# Substitutions in an antibody Fv against a yeast cyclin domain

The target is the cyclin N-terminal domain of the RNA polymerase II holoenzyme cyclin-like subunit from Saccharomyces cerevisiae: DSKQNGIEQSITKNIPITHRDLHYDKDYNLRIYCYFLIMKLGRRLNIRQYALATAHIYLSRFLIKASVREINLYMLVTTCVYLACKVEECPQYIRTLVSEARTLWPEFIPPDPTKVTEFEFYLLEELESYLI

Starting Fv: VH: QVQLVQSGAEVKKPGASVKVSCKASGYDFTRYTIHWVRQAPGQGLEWMGRIVIEFNITKYAPRLQDRVTMTRDTSTSTVYMELSSLRSEDTAVYYCARSSSALSYGMDVWGQGTTVTVSS VL: DVVMTQSPLSLPVTLGQPASISCKSSQSLLDSRGNSELNWFQQRPGQSPRRLIYKISNRASGVPDRFSGSGSGTDFTLKISRVEAEDVGVYYCMQSRGLRATFGQGTRLEIK

This is the structural model for those sequences.
Amino acid sequence: DSKQNGIEQSITKNIPITHRDLHYDKDYNLRIYCYFLIMKLGRRLNIRQYALATAHIYLSRFLIKASVREINLYMLVTTCVYLACKVEECPQYIRTLVSEARTLWPEFIPPDPTKVTEFEFYLLEELESYLI
Amino acid sequence: QVQLVQSGAEVKKPGASVKVSCKASGYDFTRYTIHWVRQAPGQGLEWMGRIVIEFNITKYAPRLQDRVTMTRDTSTSTVYMELSSLRSEDTAVYYCARSSSALSYGMDVWGQGTTVTVSS
Amino acid sequence: DVVMTQSPLSLPVTLGQPASISCKSSQSLLDSRGNSELNWFQQRPGQSPRRLIYKISNRASGVPDRFSGSGSGTDFTLKISRVEAEDVGVYYCMQSRGLRATFGQGTRLEIK
Repeated sequence: DSKQNGIEQSITKNIPITHRDLHYDKDYNLRIYCYFLIMKLGRRLNIRQYALATAHIYLSRFLIKASVREINLYMLVTTCVYLACKVEECPQYIRTLVSEARTLWPEFIPPDPTKVTEFEFYLLEELESYLI
Repeated sequence: QVQLVQSGAEVKKPGASVKVSCKASGYDFTRYTIHWVRQAPGQGLEWMGRIVIEFNITKYAPRLQDRVTMTRDTSTSTVYMELSSLRSEDTAVYYCARSSSALSYGMDVWGQGTTVTVSS
Repeated sequence: DVVMTQSPLSLPVTLGQPASISCKSSQSLLDSRGNSELNWFQQRPGQSPRRLIYKISNRASGVPDRFSGSGSGTDFTLKISRVEAEDVGVYYCMQSRGLRATFGQGTRLEIK
């Protein structure tokens, strides 16, 4: 437990948030950072680990062919969690999800919850509807 | 009136890059997707890729993925398409086209086209 | 990728007569929502393409009712009930599922 916490903090300190040309498929630290973001939001919402694992799969699939530098990573994380919870039949209330995400990342999450559902449309299109 | 106005014709040498602009007017720029489609002389239409303006999400045709980049500037309502490592077969008219971000209704408004000629 | 195949590639028609253009996709275009993203475009000589039909059979704004689309699954048809002089041009079908697009080869319509 203590060893994992130390590793997590070290990785978090080393990852740039929004200002670098980051490639998900080549950057081990970016993958760890994305996992950390998903876990932070999941803990606030008491989301089962099973759904959070699904969210990470969606995020990974989305970023395989996309550049991370020009995407709002925090919106992507929030939307992946939203979709994963719906698919795993433990849906989150959208206003609650957005409120908790804004508490964590106020500079990156807009207050309008419809922005998450709009992003979700594009997330689903990029995933090619494999979820159905 | 909704319209897309593209930059002027370009003549390039093999190995160079070209950047074509597409300026939108008459609608809420961030609510729509912009596609790029090219047409070689005497040939059909080839989809190159698209950019979802509001979220800056891109997808490129696999044949072009390593050479094409699409960007946008929301302050000027302009989309850019850059194609690098030009070859003679990239000689074409390049179009931008708008599609609804909600439903993929096809490309309802088209730019006038930009002729790019690649010759040695 | 989905391959879109049009026939015929060249279509000479007498003014006032009907015209029919076929488009076949290499795989079903029906999505999980019950929609098929099949579109038809017209490109007049020297002009940009213009959308005629979206989602198989819906006419775009300003498109005359002599144009109609039909089909399902993998087989689609564009019909012009009575060809007029301004209909000369090249017609393309396009699938746009997943916000990706694939065009057919085009059908060149000419007046005899």

The site is mostly helical, with a hydrophobic patch (target Phe62, Phe119, Phe121 and Tyr122) among acidic side chains (target Glu118, Glu125, Glu126 and Glu128). At the start, CDR-H2 supplies much of the interface, helped by CDR-L1 and CDR-L3.

Binder residues are labelled heavy or light, and all others belong to the target. Numbering is sequential along each chain and follows no antibody scheme. Each trial alters the template, the best design up to that point. Every structure, gain, loss and neutral result here is computed rather than measured.

## Trial 1: methionine in place of heavy Ala102

Heavy Ala102, in CDR-H3, only grazes target Phe121 and Tyr122. With methionine the design is predicted to bind better, and it becomes the template. The longer side chain rests against Glu118 and Phe121, probably filling space that alanine leaves open.

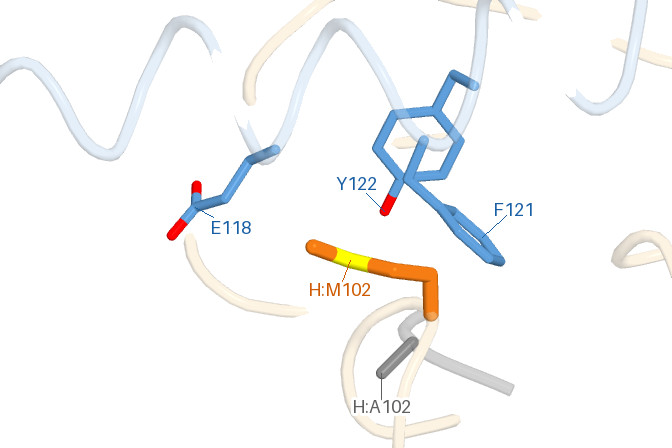
Methionine (orange) in place of heavy Ala102 (gray), with target Glu118, Phe121 and Tyr122 (blue). Throughout, dashed lines are the polar contacts of just the one model drawn; the text counts only contacts that most of the models share.

## Trial 2: phenylalanine in place of light Gly98

Light Gly98, in CDR-L3, has marginal contact with target Glu125. Predicted binding is essentially unchanged, so the template stays. The ring reaches Ile132, but the pose shifts and the heavy chain loses packing against Phe121 and Tyr122, which may cancel the gain.

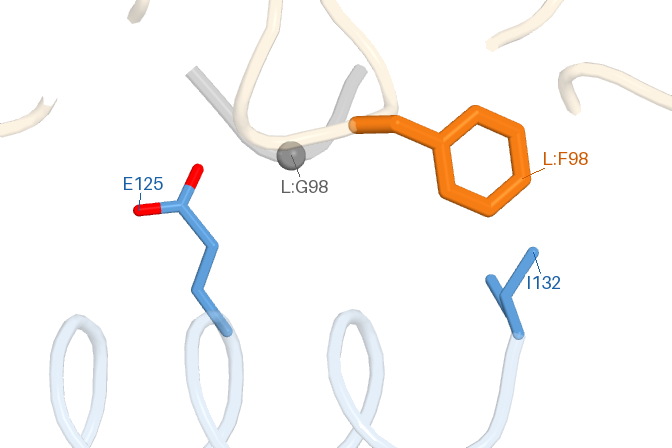
Phenylalanine in place of light Gly98, with target Glu125 and Ile132.

## Trial 3: tyrosine in place of heavy Ile57

Heavy Ile57, in CDR-H2, nestles against target Phe62, Phe119 and Tyr122. Predicted binding is greatly reduced, and isoleucine is kept. No reliable pose emerges, though a large ring with a polar hydroxyl may suit this hydrophobic patch poorly.

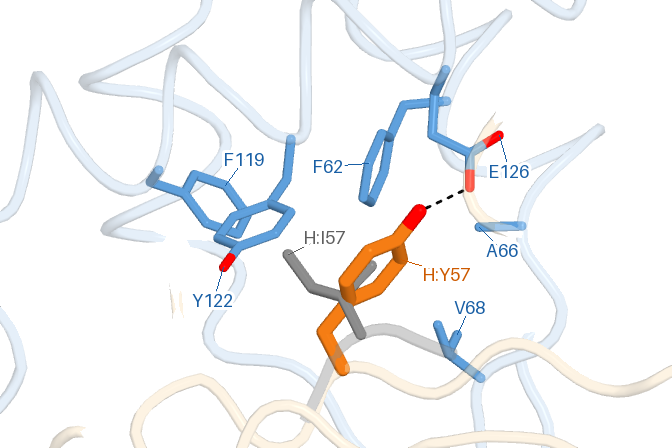
Tyrosine in place of heavy Ile57, with target residues including Phe62, Phe119 and Tyr122.

## Trial 4: lysine in place of heavy Met102

Heavy Met102 lies against target Glu118 and Phe121. The lysine variant is predicted to bind about as well and is not adopted. It forms a salt bridge with Glu118 and a backbone hydrogen bond to Tyr122. Lost packing against Phe121 and Tyr122 in the shifted pose plausibly offsets these polar gains.

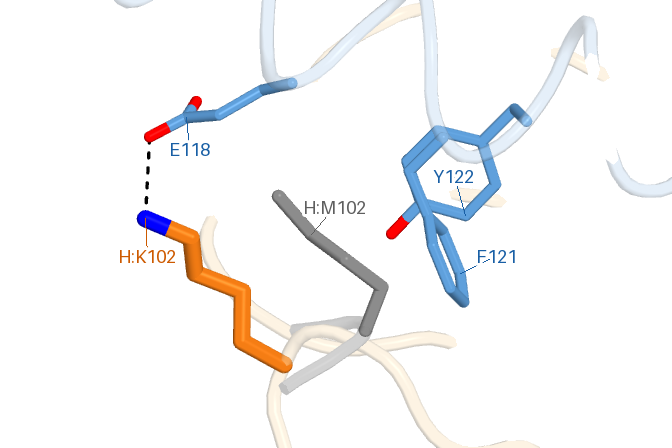
Lysine in place of heavy Met102, with target Glu118, Phe121 and Tyr122.

## Trial 5: valine in place of heavy Asn56

Heavy Asn56, in CDR-H2, touches target Glu70 and hydrogen-bonds to its backbone. Valine leaves predicted binding about level, and the template stands. The pose shifts, preserving the packing against Glu70 without the hydrogen bond, which suggests that this bond is dispensable.

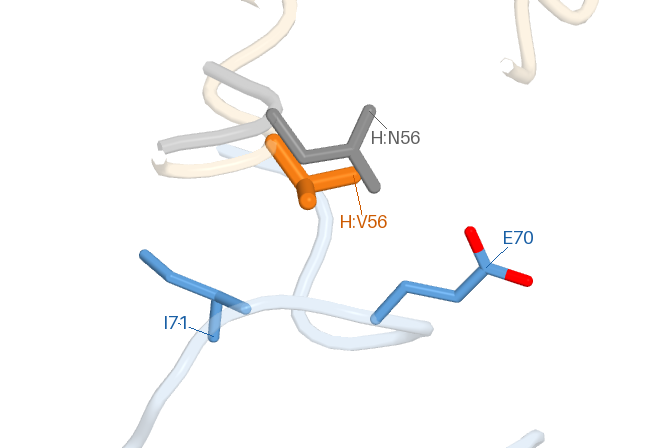
Valine in place of heavy Asn56, with target Glu70 and Ile71.

## Trial 6: isoleucine in place of heavy Val52, proline in place of heavy Met102

Heavy Val52, in CDR-H2, contacts target Tyr122, while heavy Met102 contacts Glu118 and Phe121. This variant is predicted to bind far worse and is dropped. There is no dependable pose to explain the loss, and neither substitution can be blamed alone.

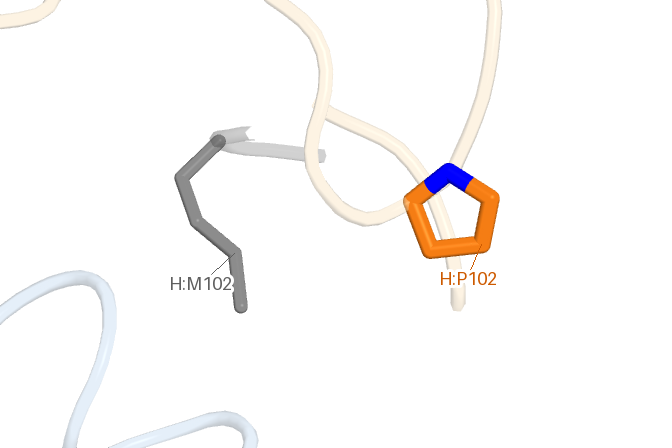
Proline in place of heavy Met102, with the old binder laid onto the new pose and no target residue close enough to draw.

## Trial 7: valine in place of heavy Phe55

Heavy Phe55, in CDR-H2, spans target Glu118, Phe119 and Tyr122. Predicted binding falls sharply with valine, so phenylalanine remains. The resulting pose is uncertain, but a short branched side chain probably cannot cover the same surface as the ring.

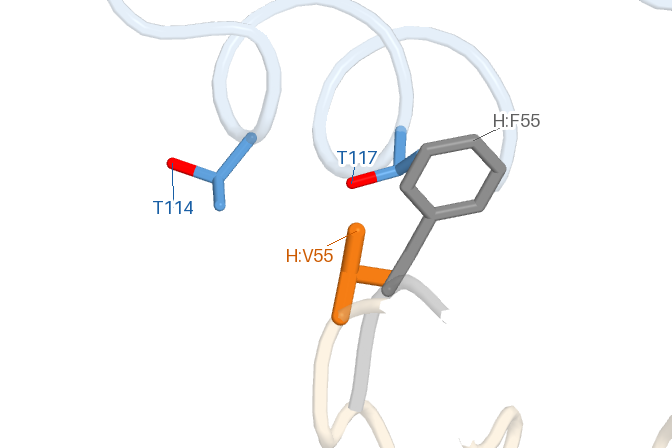
Valine in place of heavy Phe55, with target Thr114 and Thr117 and the old binder laid onto the new pose.

## Trial 8: tyrosine in place of heavy Met102

The template's heavy Met102 meets target Glu118 and Phe121. With tyrosine the design is predicted to bind much worse and is set aside. Its contacts cannot be assigned reliably. A bulky, rigid ring may not fit where flexible methionine and lysine do.

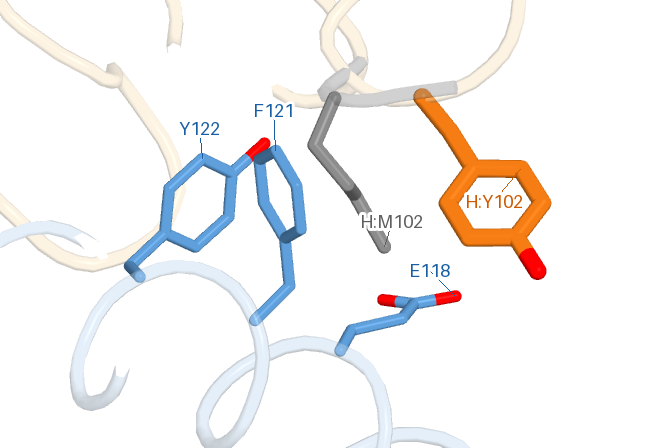
Tyrosine in place of heavy Met102, with target Glu118, Phe121 and Tyr122.

## Trial 9: proline in place of heavy Met102, glycine in place of light Leu99

Heavy Met102 touches target Glu118 and Phe121, and light Leu99, in CDR-L3, covers Phe121 and Tyr122. Predicted binding is improved, and both substitutions enter the template.

In a shifted pose, the proline backbone hydrogen-bonds to Tyr122 and the glycine just brushes Glu125. Heavy Leu103 takes over the packing against Phe121 and Tyr122, and heavy Arg50 gains a salt bridge with Glu125. Removing the light-chain leucine may make room for a stiffened CDR-H3, but the credit belongs to the pair.

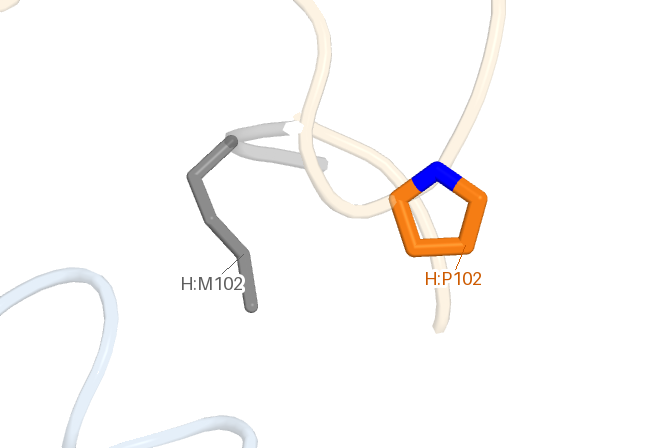
Proline in place of heavy Met102, with the old binder overlaid on the new pose and no target residue near enough to show.

## Trial 10: glycine in place of heavy Glu54, phenylalanine in place of heavy Ile57

Heavy Glu54, in CDR-H2, forms a salt bridge with target Lys115 but sits near the like charge of Glu118. Heavy Ile57 contacts Phe62, Phe119 and Tyr122. Predicted binding is slightly reduced, and neither substitution is kept.

Phenylalanine retains the isoleucine's partners and adds Ile71, while glycine makes no lasting contact. The missing salt bridge may outweigh the added packing, although the effects cannot be separated.

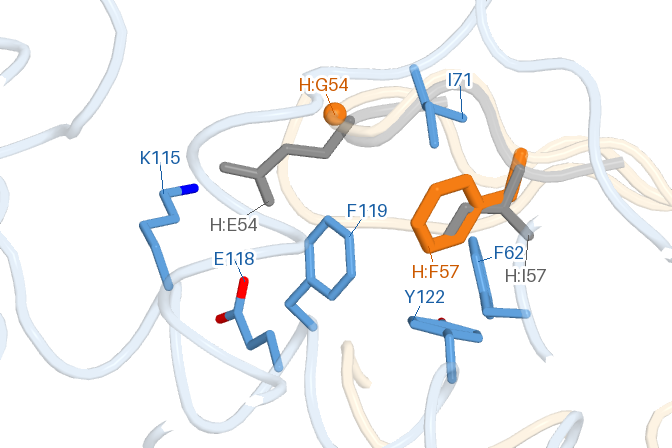
Glycine in place of heavy Glu54 and phenylalanine in place of heavy Ile57, with target residues including Phe62, Ile71, Lys115 and Tyr122.

## Trial 11: arginine in place of heavy Leu103

Heavy Leu103, in CDR-H3, lies across target Phe121 and Tyr122. Predicted binding is about the same, and leucine stays. Arginine leans on Glu118 and Phe121 without a salt bridge, so its long hydrocarbon stem may simply stand in for leucine.

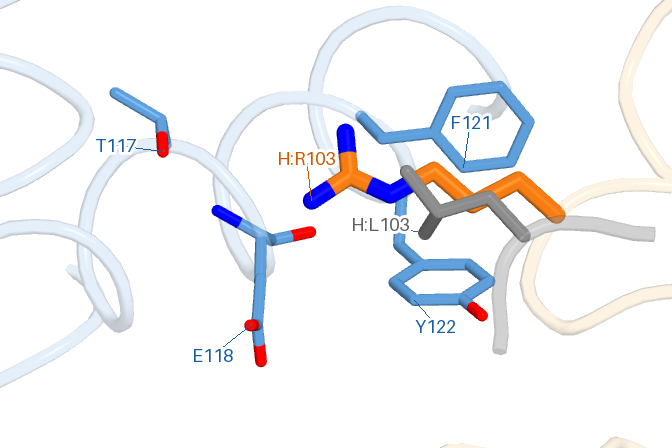
Arginine in place of heavy Leu103, with target Thr117, Glu118, Phe121 and Tyr122.

## Trial 12: asparagine in place of heavy Val52

Heavy Val52 sits against target Tyr122. The asparagine variant is predicted to bind worse and is discarded. It keeps that contact and adds a hydrogen bond to Tyr122, but heavy Leu103 loses its packing there, as does light Arg33 against Phe121. The new bond probably does not repay the cost of burying a polar amide.

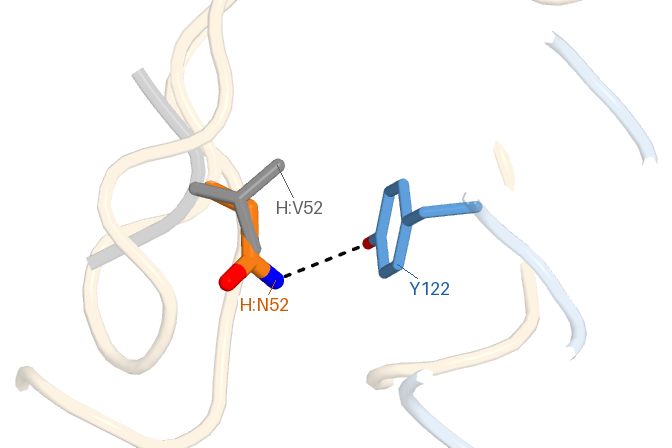
Asparagine in place of heavy Val52, with target Tyr122.

## Trial 13: tryptophan in place of heavy Leu103

Heavy Leu103 contacts target Phe121 and Tyr122. Tryptophan leaves predicted binding effectively unchanged, and the template holds. The ring keeps the packing against Phe121 only. Since leucine, arginine and tryptophan all reach Phe121, covering it may matter more than side-chain identity.

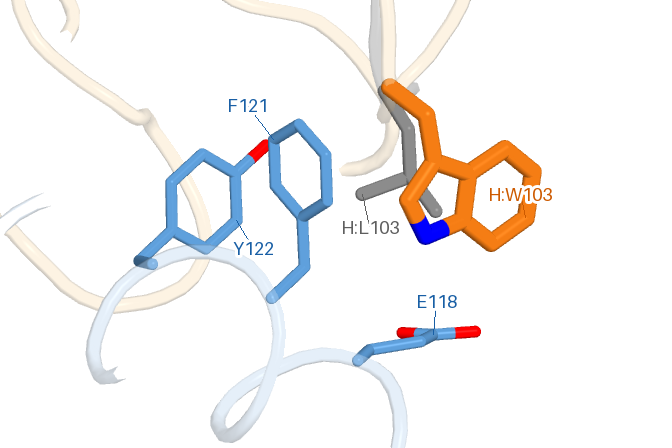
Tryptophan in place of heavy Leu103, with target Glu118, Phe121 and Tyr122.

## Trial 14: leucine in place of light Gly98

Light Gly98 scarcely reaches target Glu125. With leucine the design is predicted to bind better and becomes the template. The side chain settles against Glu128 and Ser129, while heavy Leu103 gains packing with Glu118 and heavy Tyr105 with Tyr122. Leucine appears to extend the interface usefully. Phenylalanine brought no such benefit, though on a different template.

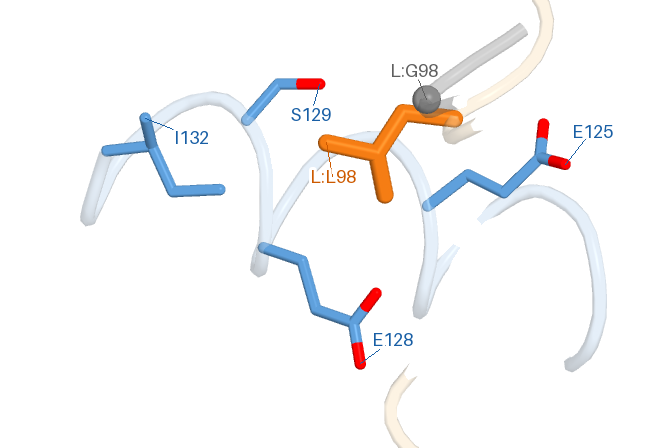
Leucine in place of light Gly98, with target Glu125, Glu128, Ser129 and Ile132.

## Trial 15: tryptophan in place of heavy Glu54

Heavy Glu54 rests against target Lys115 and pairs with its charge, close to Glu118. Predicted binding is reduced, so glutamate is retained. Tryptophan contacts Pro110 and Lys115 but cannot form the salt bridge, and the one between heavy Arg31 and Glu118 also disappears. Charge pairing seems more valuable here than added bulk.

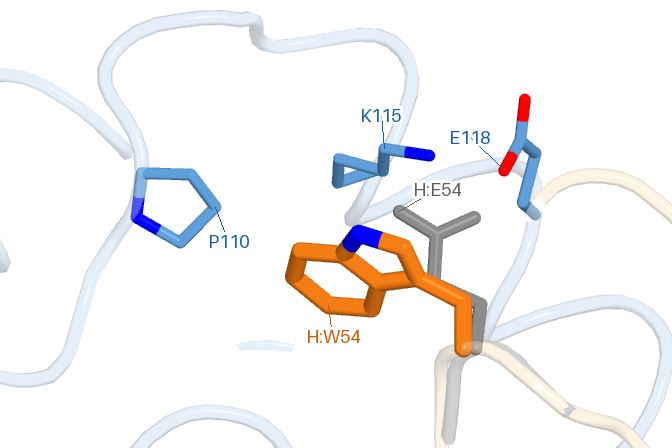
Tryptophan in place of heavy Glu54, with target Pro110, Lys115 and Glu118.

## Trial 16: leucine in place of heavy Ile57

In this template, heavy Ile57 touches target Phe62 and Tyr122. Predicted binding is slightly improved, and leucine is carried forward. Its partners are the same, but Glu125 gains a salt bridge with heavy Lys59, packing with light Leu98 and a hydrogen bond with the light Gly99 backbone. The different branching may let the neighbouring loops settle a little better.

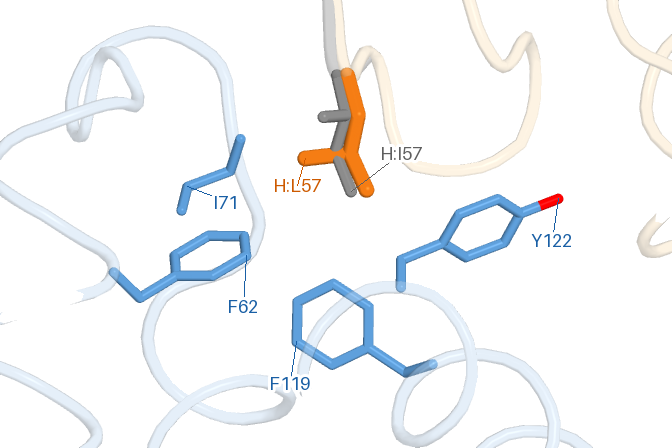
Leucine in place of heavy Ile57, with target Phe62, Ile71, Phe119 and Tyr122 and the old binder laid onto the new pose.

## Trial 17: glycine in place of light Leu98

Light Leu98 now lies along target Glu125 and Glu128. The glycine variant is predicted to bind worse, so leucine stays. Only a faint contact with Glu125 survives, and heavy Arg31 loses its salt bridge with Glu118. Together with trial 14, this suggests that the leucine's packing contributes.

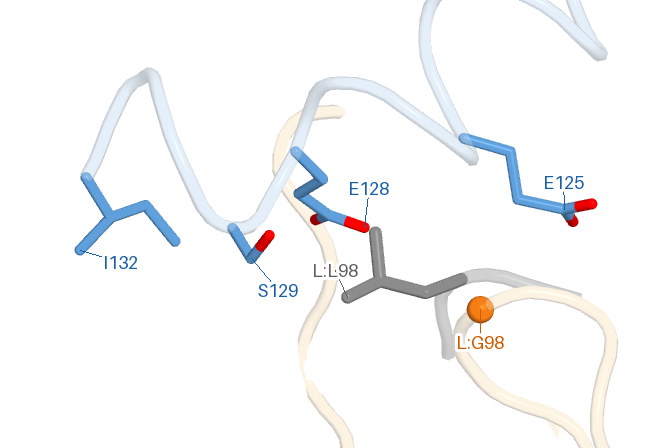
Glycine in place of light Leu98, with target Glu125, Glu128, Ser129 and Ile132.

## The resulting design

The best design of the series comes from trial 16: VH: QVQLVQSGAEVKKPGASVKVSCKASGYDFTRYTIHWVRQAPGQGLEWMGRIVIEFNLTKYAPRLQDRVTMTRDTSTSTVYMELSSLRSEDTAVYYCARSSSPLSYGMDVWGQGTTVTVSS VL: DVVMTQSPLSLPVTLGQPASISCKSSQSLLDSRGNSELNWFQQRPGQSPRRLIYKISNRASGVPDRFSGSGSGTDFTLKISRVEAEDVGVYYCMQSRLGRATFGQGTRLEIK

It differs from the start by heavy Leu57, heavy Pro102, light Leu98 and light Gly99. It is predicted to bind far better than the starting Fv, with a confidently modelled interface.

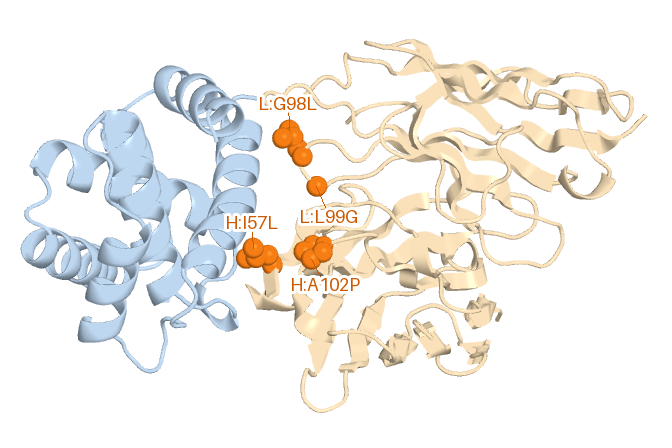
The final complex, with the target pale blue, the binder pale orange and the side chains that differ from the start as orange spheres.

## What this target wants from a binder

The predictions favor hydrophobic cover over target Phe62, Phe119, Phe121 and Tyr122. In CDR-H2 this means a small nonpolar side chain at heavy 52, an aromatic ring at heavy 55 and a branched aliphatic one at heavy 57, where leucine has a slight edge. Heavy Leu103 and heavy Tyr105 cover Phe121 and Tyr122 from CDR-H3. Heavy Pro102 and light Gly99 are favored as a pair, and leucine at light 98 extends the packing to Glu125 and Glu128.

Around this core, the favored design matches the target's charges. Heavy Glu54 pairs with Lys115, while heavy Arg31, heavy Arg50, heavy Lys59 and light Arg97 meet the glutamates. There is latitude at heavy 56, which accepts valine, and at heavy 103, which accepts arginine or tryptophan.

The predictions argue against tyrosine at heavy 57 or 102, valine at heavy 55, asparagine at heavy 52, tryptophan at heavy 54 and a return to glycine at light 98. They also disfavor combining heavy Ile52 with heavy Pro102 while light Leu99 is present. Overall, they favor preserving the core packing and its surrounding salt bridges over trading them for an extra hydrogen bond or a larger ring.